Engineer: The target is the bacterial UPF0235 protein Ctha_0036: MISCSEKNGAVDFSVRLQPRASKNEIVGEYDGALKIRIAAPPVENAANKACIEFLAKTFGIAKSQVEILSGDTSRNKLIRIYGIDKTTLLAKFYSKS

The starting antibody Fv, with heavy (HC) and light (LC) chains each numbered sequentially, is: VH: EVQLVESGGGLIQPGGSLRLSCAASGFTISNLAMSWVRQAPGKGLEWVSVIQVFDITRYADSVKGRFTISRDNSKNTLYLQMSSLRAEDTAVYYCARFGDGDFDYWGQGTMVTVSS VL: DIQMTQSPFTLSASVGDRVTITCRASQSVRKILNWYQQKPGKAPKLLIYAADKLASGVPSRFSGSESGTDFTLTISSLQPEDFATYYCQQFMRLPFTFGQGTKVEIK

Analyst: All structures and binding effects here are computed predictions, not laboratory measurements.

Engineer: Round 1 swaps HC phenylalanine 54 to histidine, HC aspartate 100 to leucine and LC isoleucine 32 to leucine. Does that compromise recognition of the target?

Analyst: Yes, predicted recognition suffers, so the starting design remains the parent sequence. Originally, HC Phe54 rests against target Ala91 and Lys92, HC Asp100 grazes target Lys63, and LC Ile32 contacts target Ser64, Gln65 and Tyr82. The variant has no reliable placement, and no single swap can be blamed.

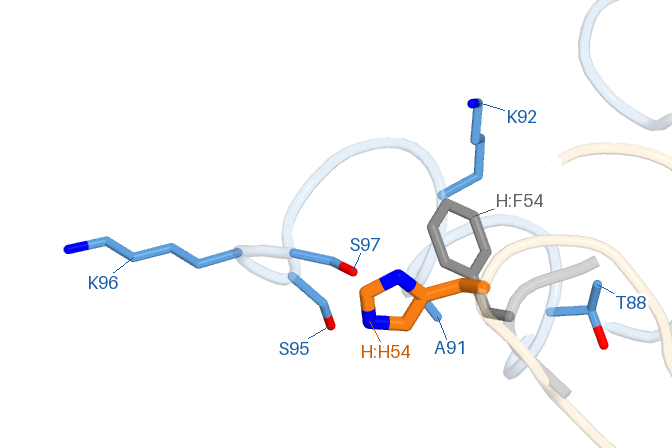
HC phenylalanine 54 to histidine near target Ala91 and Lys92, with the old side chain gray, the new one orange and target residues blue. Dashes in these pictures mark polar contacts in a single prediction; some don't hold up in repeat predictions, and the text doesn't count them.

Engineer: For round 2, should I prioritize HC arginine 58 to leucine, HC glycine 99 to phenylalanine and LC arginine 30 to tryptophan together?

Analyst: No, predicted binding falls sharply. HC Arg58 and LC Arg30 form salt bridges with target Asp85 and Glu67, respectively, which uncharged replacements cannot make. Bulk at HC 99 might also crowd target Ala62, but the variant's position is too uncertain to tell.

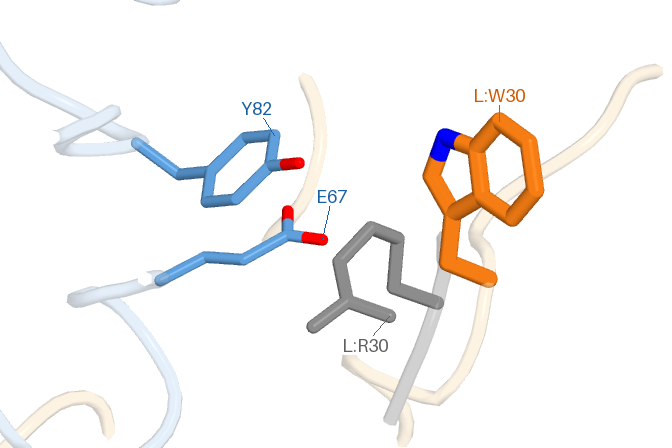
LC arginine 30 to tryptophan, overlaid on the earlier pose, beside target Glu67 and Tyr82.

Engineer: The claim for round 3 is that LC isoleucine 32 to leucine alone beats the parent sequence. Agree or disagree?

Analyst: Disagree; it is predicted to be about equal and is not kept. Leucine retains target Ser64 and Tyr82 but loses Gln65. That tolerance suggests the round 1 loss involves the HC swaps.

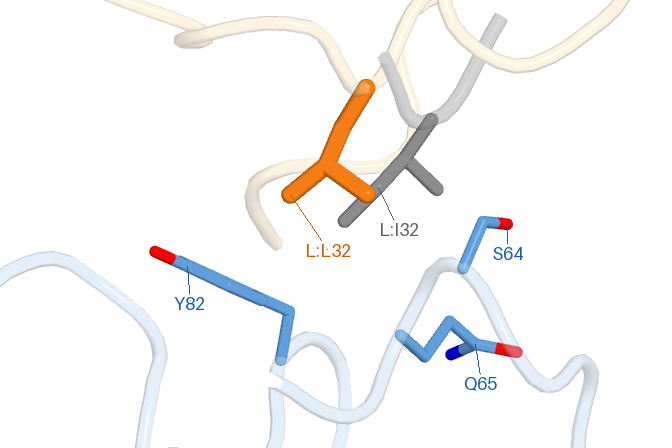
LC isoleucine 32 to leucine beside target Ser64, Gln65 and Tyr82.

Engineer: Where does round 4, LC phenylalanine 96 to tyrosine, land relative to the parent sequence?

Analyst: Below it in predicted binding. This CDR-L3 ring only brushes target Gly83, and the variant cannot be placed with confidence. There may be no room for the added hydroxyl.

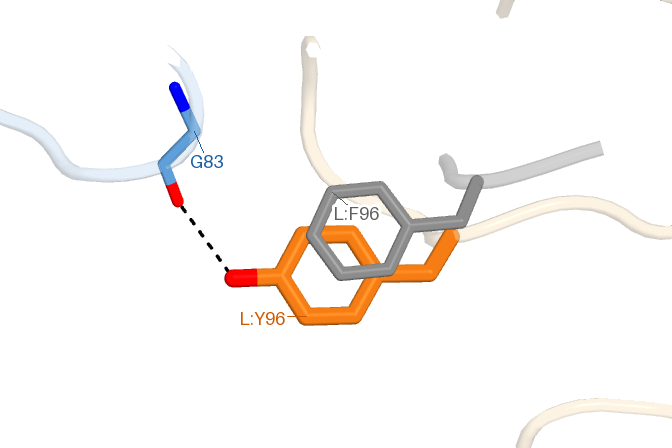
LC phenylalanine 96 to tyrosine near target Gly83.

Engineer: Round 5 combines HC alanine 33 to glutamine, HC isoleucine 56 to phenylalanine and HC arginine 58 to lysine. Is there a gain in affinity?

Analyst: Yes, predicted affinity improves, and this becomes the parent sequence. In CDR-H1, Gln33 keeps the backbone hydrogen bond with target Gly60 and adds packing against Ile61. In CDR-H2, the larger Phe56 covers target Ala91 as well as Thr87 and Thr88, while Lys58 preserves the salt bridge to target Asp85. Extra packing plausibly helps, though this round cannot separate the swaps.

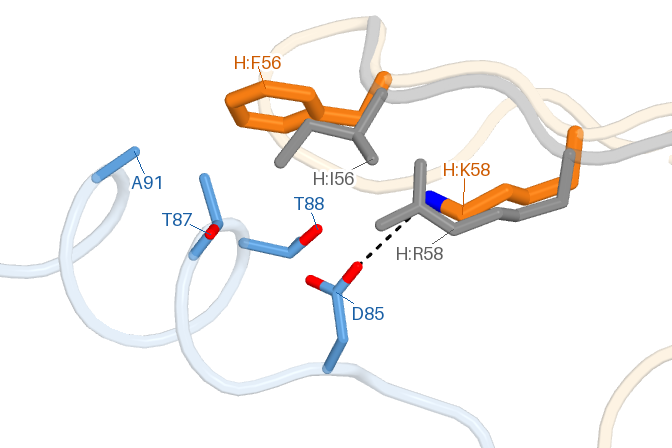
HC isoleucine 56 to phenylalanine and arginine 58 to lysine beside target Asp85, Thr87, Thr88 and Ala91.

Engineer: Is round 6, LC isoleucine 32 to valine, better, worse or the same for binding?

Analyst: Far worse, by prediction, with no dependable pose. Valine is one carbon smaller than isoleucine or the tolerated leucine, so it may underfill the space against target Ser64, Gln65 and Tyr82.

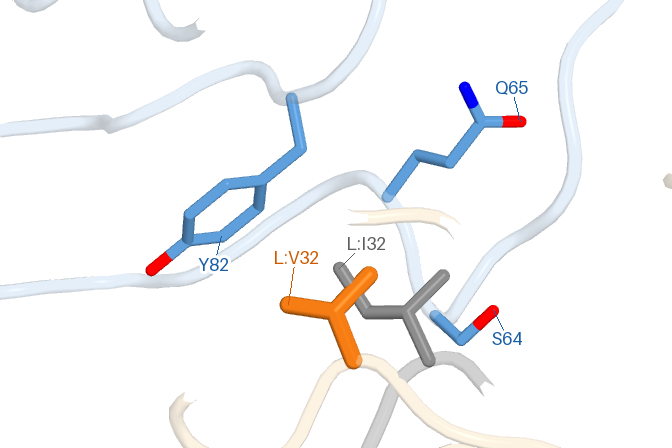
LC isoleucine 32 to valine beside target Ser64, Gln65 and Tyr82.

Engineer: In round 7, does HC leucine 32 to valine compromise recognition?

Analyst: Yes, modelled recognition weakens. Both side chains lie against target Gly60, while contact with target Lys92 passes from HC Val53 to HC Phe54. That hints at a shift in the neighboring loop but does not clearly explain the loss.

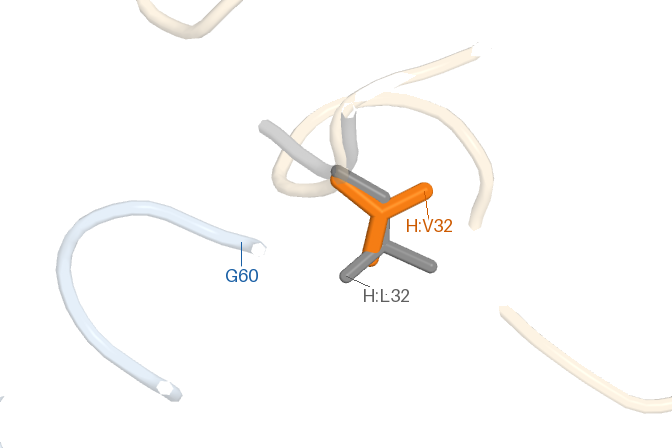
HC leucine 32 to valine next to target Gly60.

Engineer: Should I prioritize round 8, HC arginine 97 to lysine, when choosing binders to make?

Analyst: There is no particular reason; expected binding is about unchanged, and arginine stays. It only skims target Gly60 and Ile61, and lysine makes no lasting contact. LC Phe91 loses its backbone hydrogen bond to target Gln65 without evident cost.

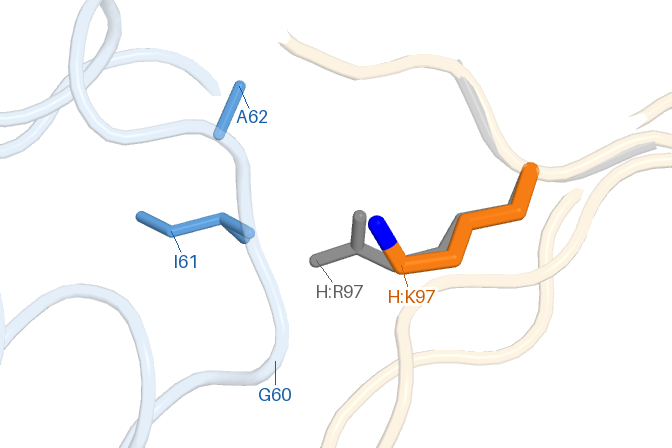
HC arginine 97 to lysine near target Gly60, Ile61 and Ala62.

Engineer: Round 9's claim is that LC arginine 93 to glutamine makes a better binder. Agree or disagree?

Analyst: Disagree; the prediction is about level, so the parent sequence stands. Packing against target Asn8 and Gly9 gives way to a hydrogen bond to the Asn8 backbone, apparently an even trade.

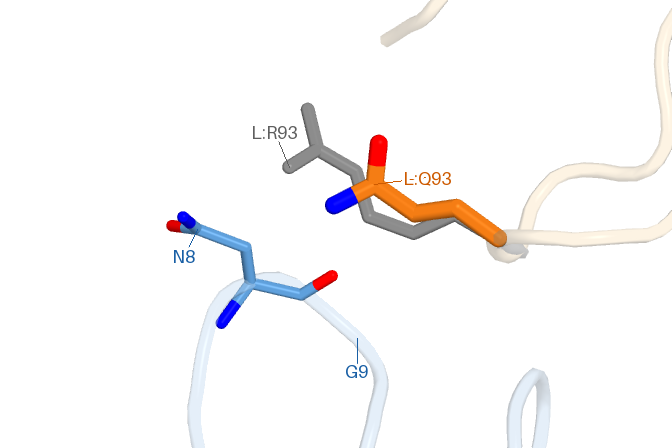
LC arginine 93 to glutamine beside target Asn8 and Gly9.

Engineer: Round 10 brings HC asparagine 31 to tyrosine, HC glutamine 33 to threonine and HC phenylalanine 98 to tryptophan. Where does it land?

Analyst: Below the parent sequence in predicted binding, with its placement unresolved. HC Asn31 and Phe98 have only glancing contacts, around target Gly60 and Ala62. Larger rings may fit poorly there, or the shorter threonine may miss target Ile61.

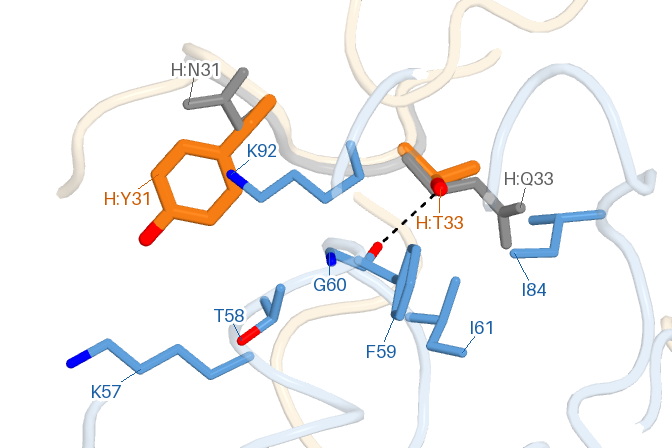
HC glutamine 33 to threonine and asparagine 31 to tyrosine near target Phe59, Gly60, Ile61 and Lys92.

Engineer: Does round 11 gain affinity with HC leucine 32 to serine, HC glycine 99 to phenylalanine and LC phenylalanine 91 to threonine?

Analyst: No, computed affinity drops steeply, and no trustworthy pose emerges. The swaps shrink HC Leu32, which meets target Gly60, and LC Phe91, which lies against target Ala62 and Gln65. HC Phe99 again accompanies a large loss, but its own share is unknown.

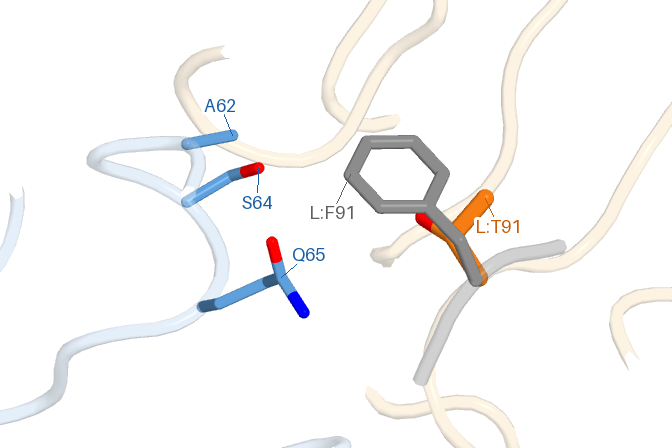
LC phenylalanine 91 to threonine, overlaid on the earlier pose, near target Ala62, Ser64 and Gln65.

Engineer: Is round 12, LC phenylalanine 96 to proline, better, worse or the same?

Analyst: Far worse in the prediction, with no settled binding geometry. The faint contact with target Gly83 hardly explains that. Since tyrosine also hurts, phenylalanine may support the binding site's shape, which proline could distort by removing the aromatic ring and constraining the backbone.

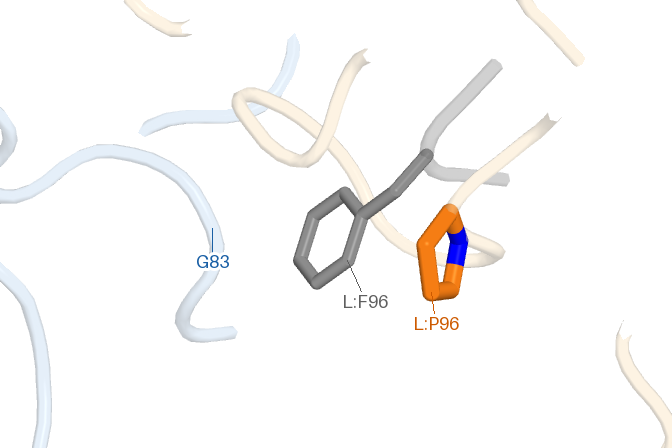
LC phenylalanine 96 to proline near target Gly83.

Engineer: Does LC phenylalanine 91 to methionine compromise recognition in round 13?

Analyst: Yes, predicted recognition is severely compromised. LC Phe91 presses against target Ala62 and Gln65, and its backbone hydrogen-bonds to that glutamine. Methionine's contacts are uncertain, but a flexible hydrophobic chain seems a poor substitute for the flat ring.

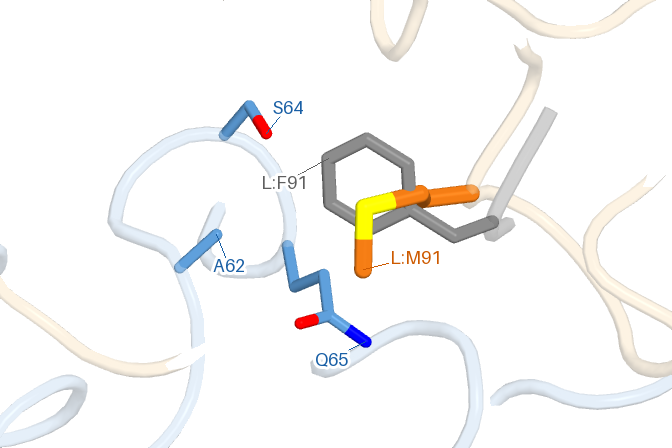
LC phenylalanine 91 to methionine beside target Ala62, Ser64 and Gln65.

Engineer: Should I prioritize round 14, which returns HC lysine 58 to arginine?

Analyst: Not particularly; predicted binding is about the same, and lysine stays. Both form the salt bridge with target Asp85, suggesting that either positive charge serves and that this swap contributes little to round 5.

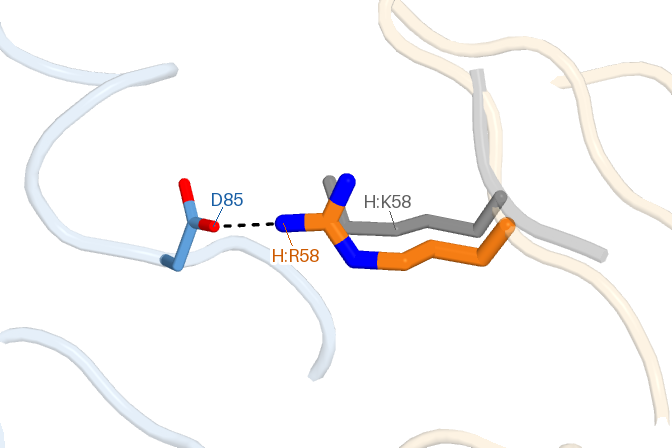
HC lysine 58 to arginine beside target Asp85.

Engineer: For round 15, the claim is that reverting HC glutamine 33 to alanine improves binding. Agree or disagree?

Analyst: Disagree; it is predicted to bind far worse and cannot be reliably positioned. This isolates HC Gln33 as important in the parent sequence, perhaps through its reach to target Ile61. The starting design does have a defined pose with alanine, so the penalty may depend on the other round 5 swaps.

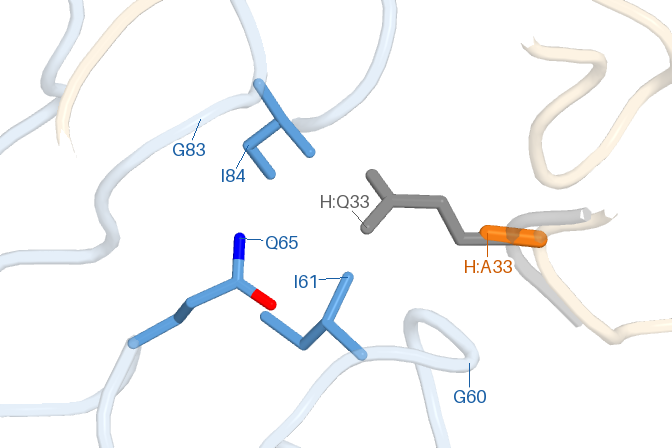
HC glutamine 33 to alanine near target Gly60, Ile61 and Gln65.

Engineer: Where does round 16, LC methionine 92 to alanine, land?

Analyst: Far above the parent sequence in predicted binding, and it takes over that role. Alanine gives up packing against target Tyr82 but keeps the backbone hydrogen bond with Gly83. LC Arg30 gains packing against target Glu67 and loses its hydrogen bond to Tyr82. A small side chain may let CDR-L3 settle more easily, though the contacts alone do not explain so large a gain.

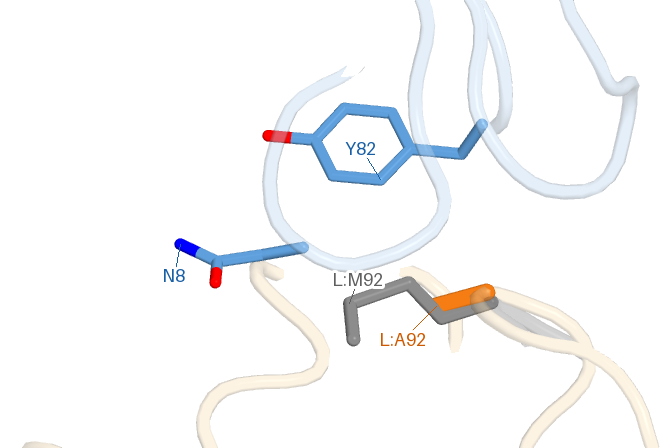
LC methionine 92 to alanine near target Asn8 and Tyr82.

Engineer: Round 17 combines HC phenylalanine 98 to leucine, HC aspartate 100 to threonine and LC alanine 50 to aspartate. Is that a gain in affinity?

Analyst: No, predicted affinity is greatly reduced. In the current parent sequence, HC Asp100 contacts target Ala62 and hydrogen-bonds to the Lys63 and Ser64 backbones and the Ser64 side chain. Threonine only grazes that region, HC Leu98 makes no stable contact, and LC Phe91 loses its packing. New hydrogen bonds, from LC Asp50 to target Ser64 and HC Gly99 to target Ala62, apparently cannot compensate. Losing the HC carboxylate is a plausible cause, but it is not isolated.

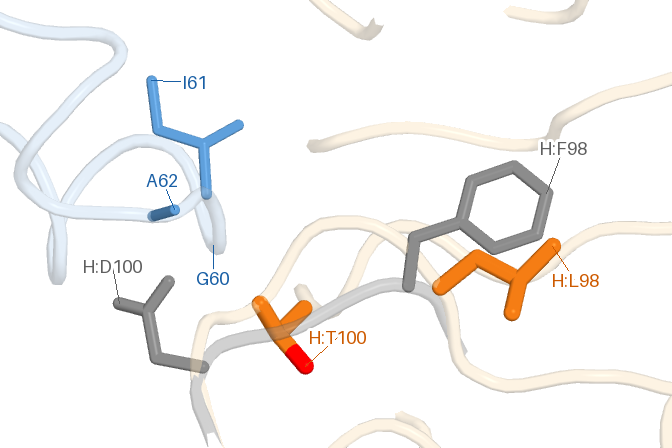
HC aspartate 100 to threonine and phenylalanine 98 to leucine, with the old binder overlaid on the new pose, near target Gly60, Ile61 and Ala62.

Engineer: Is round 18, HC phenylalanine 54 to valine, better, worse or the same?

Analyst: Better, by prediction, and it is kept. Valine still meets target Ala91 and Lys92 but no longer Ser95, and HC Gln33 loses a hydrogen bond to target Gln65. Those losses do not explain the gain; a compact side chain may simply sit more comfortably against this helix.

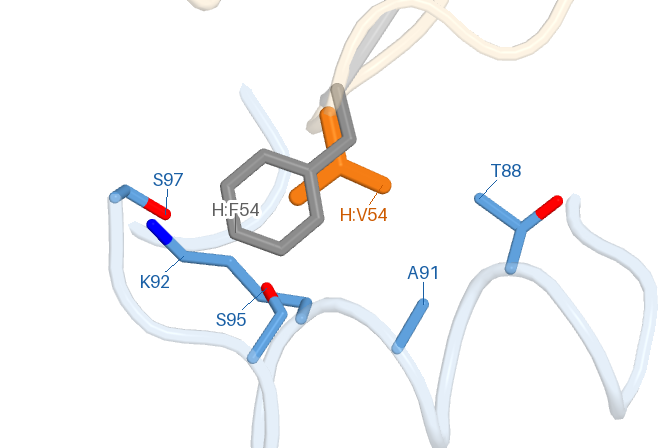
HC phenylalanine 54 to valine beside target Ala91, Lys92 and Ser95.

Engineer: Which design is best overall?

Analyst: The round 18 design, predicted to bind far better than the start, with a confidently modelled interface. It carries HC Gln33, Val54, Phe56 and Lys58, plus LC Ala92: VH: EVQLVESGGGLIQPGGSLRLSCAASGFTISNLQMSWVRQAPGKGLEWVSVIQVVDFTKYADSVKGRFTISRDNSKNTLYLQMSSLRAEDTAVYYCARFGDGDFDYWGQGTMVTVSS VL: DIQMTQSPFTLSASVGDRVTITCRASQSVRKILNWYQQKPGKAPKLLIYAADKLASGVPSRFSGSESGTDFTLTISSLQPEDFATYYCQQFARLPFTFGQGTKVEIK

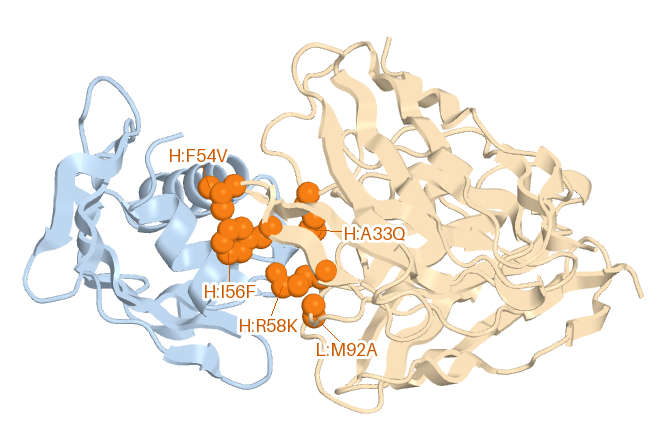
The whole final complex, with the target pale blue, the binder pale orange and side chains that differ from the start as orange spheres.

Engineer: What does this target want from a binder?

Analyst: Along target Gly60 to Gln65, the predictions favor leucine at HC 32, glutamine at HC 33, phenylalanine at LC 91, isoleucine or leucine at LC 32, and probably a hydrogen-bonding aspartate at HC 100. Against the target helix from Thr87 to Lys92, they favor compact valine at HC 54, with phenylalanine at HC 56 compatible but not tested alone. Positive charges at HC 58 and LC 30 pair with target Asp85 and Glu67. At LC 92, whose backbone holds target Gly83, small alanine is preferred to methionine.

They argue against valine at position 32 of either chain, alanine at HC 33, methionine at LC 91, and tyrosine or proline in place of LC Phe96, despite its slight contact. Removing the salt bridges or adding bulk at HC Gly99 also looks risky, though that evidence comes only from combined swaps.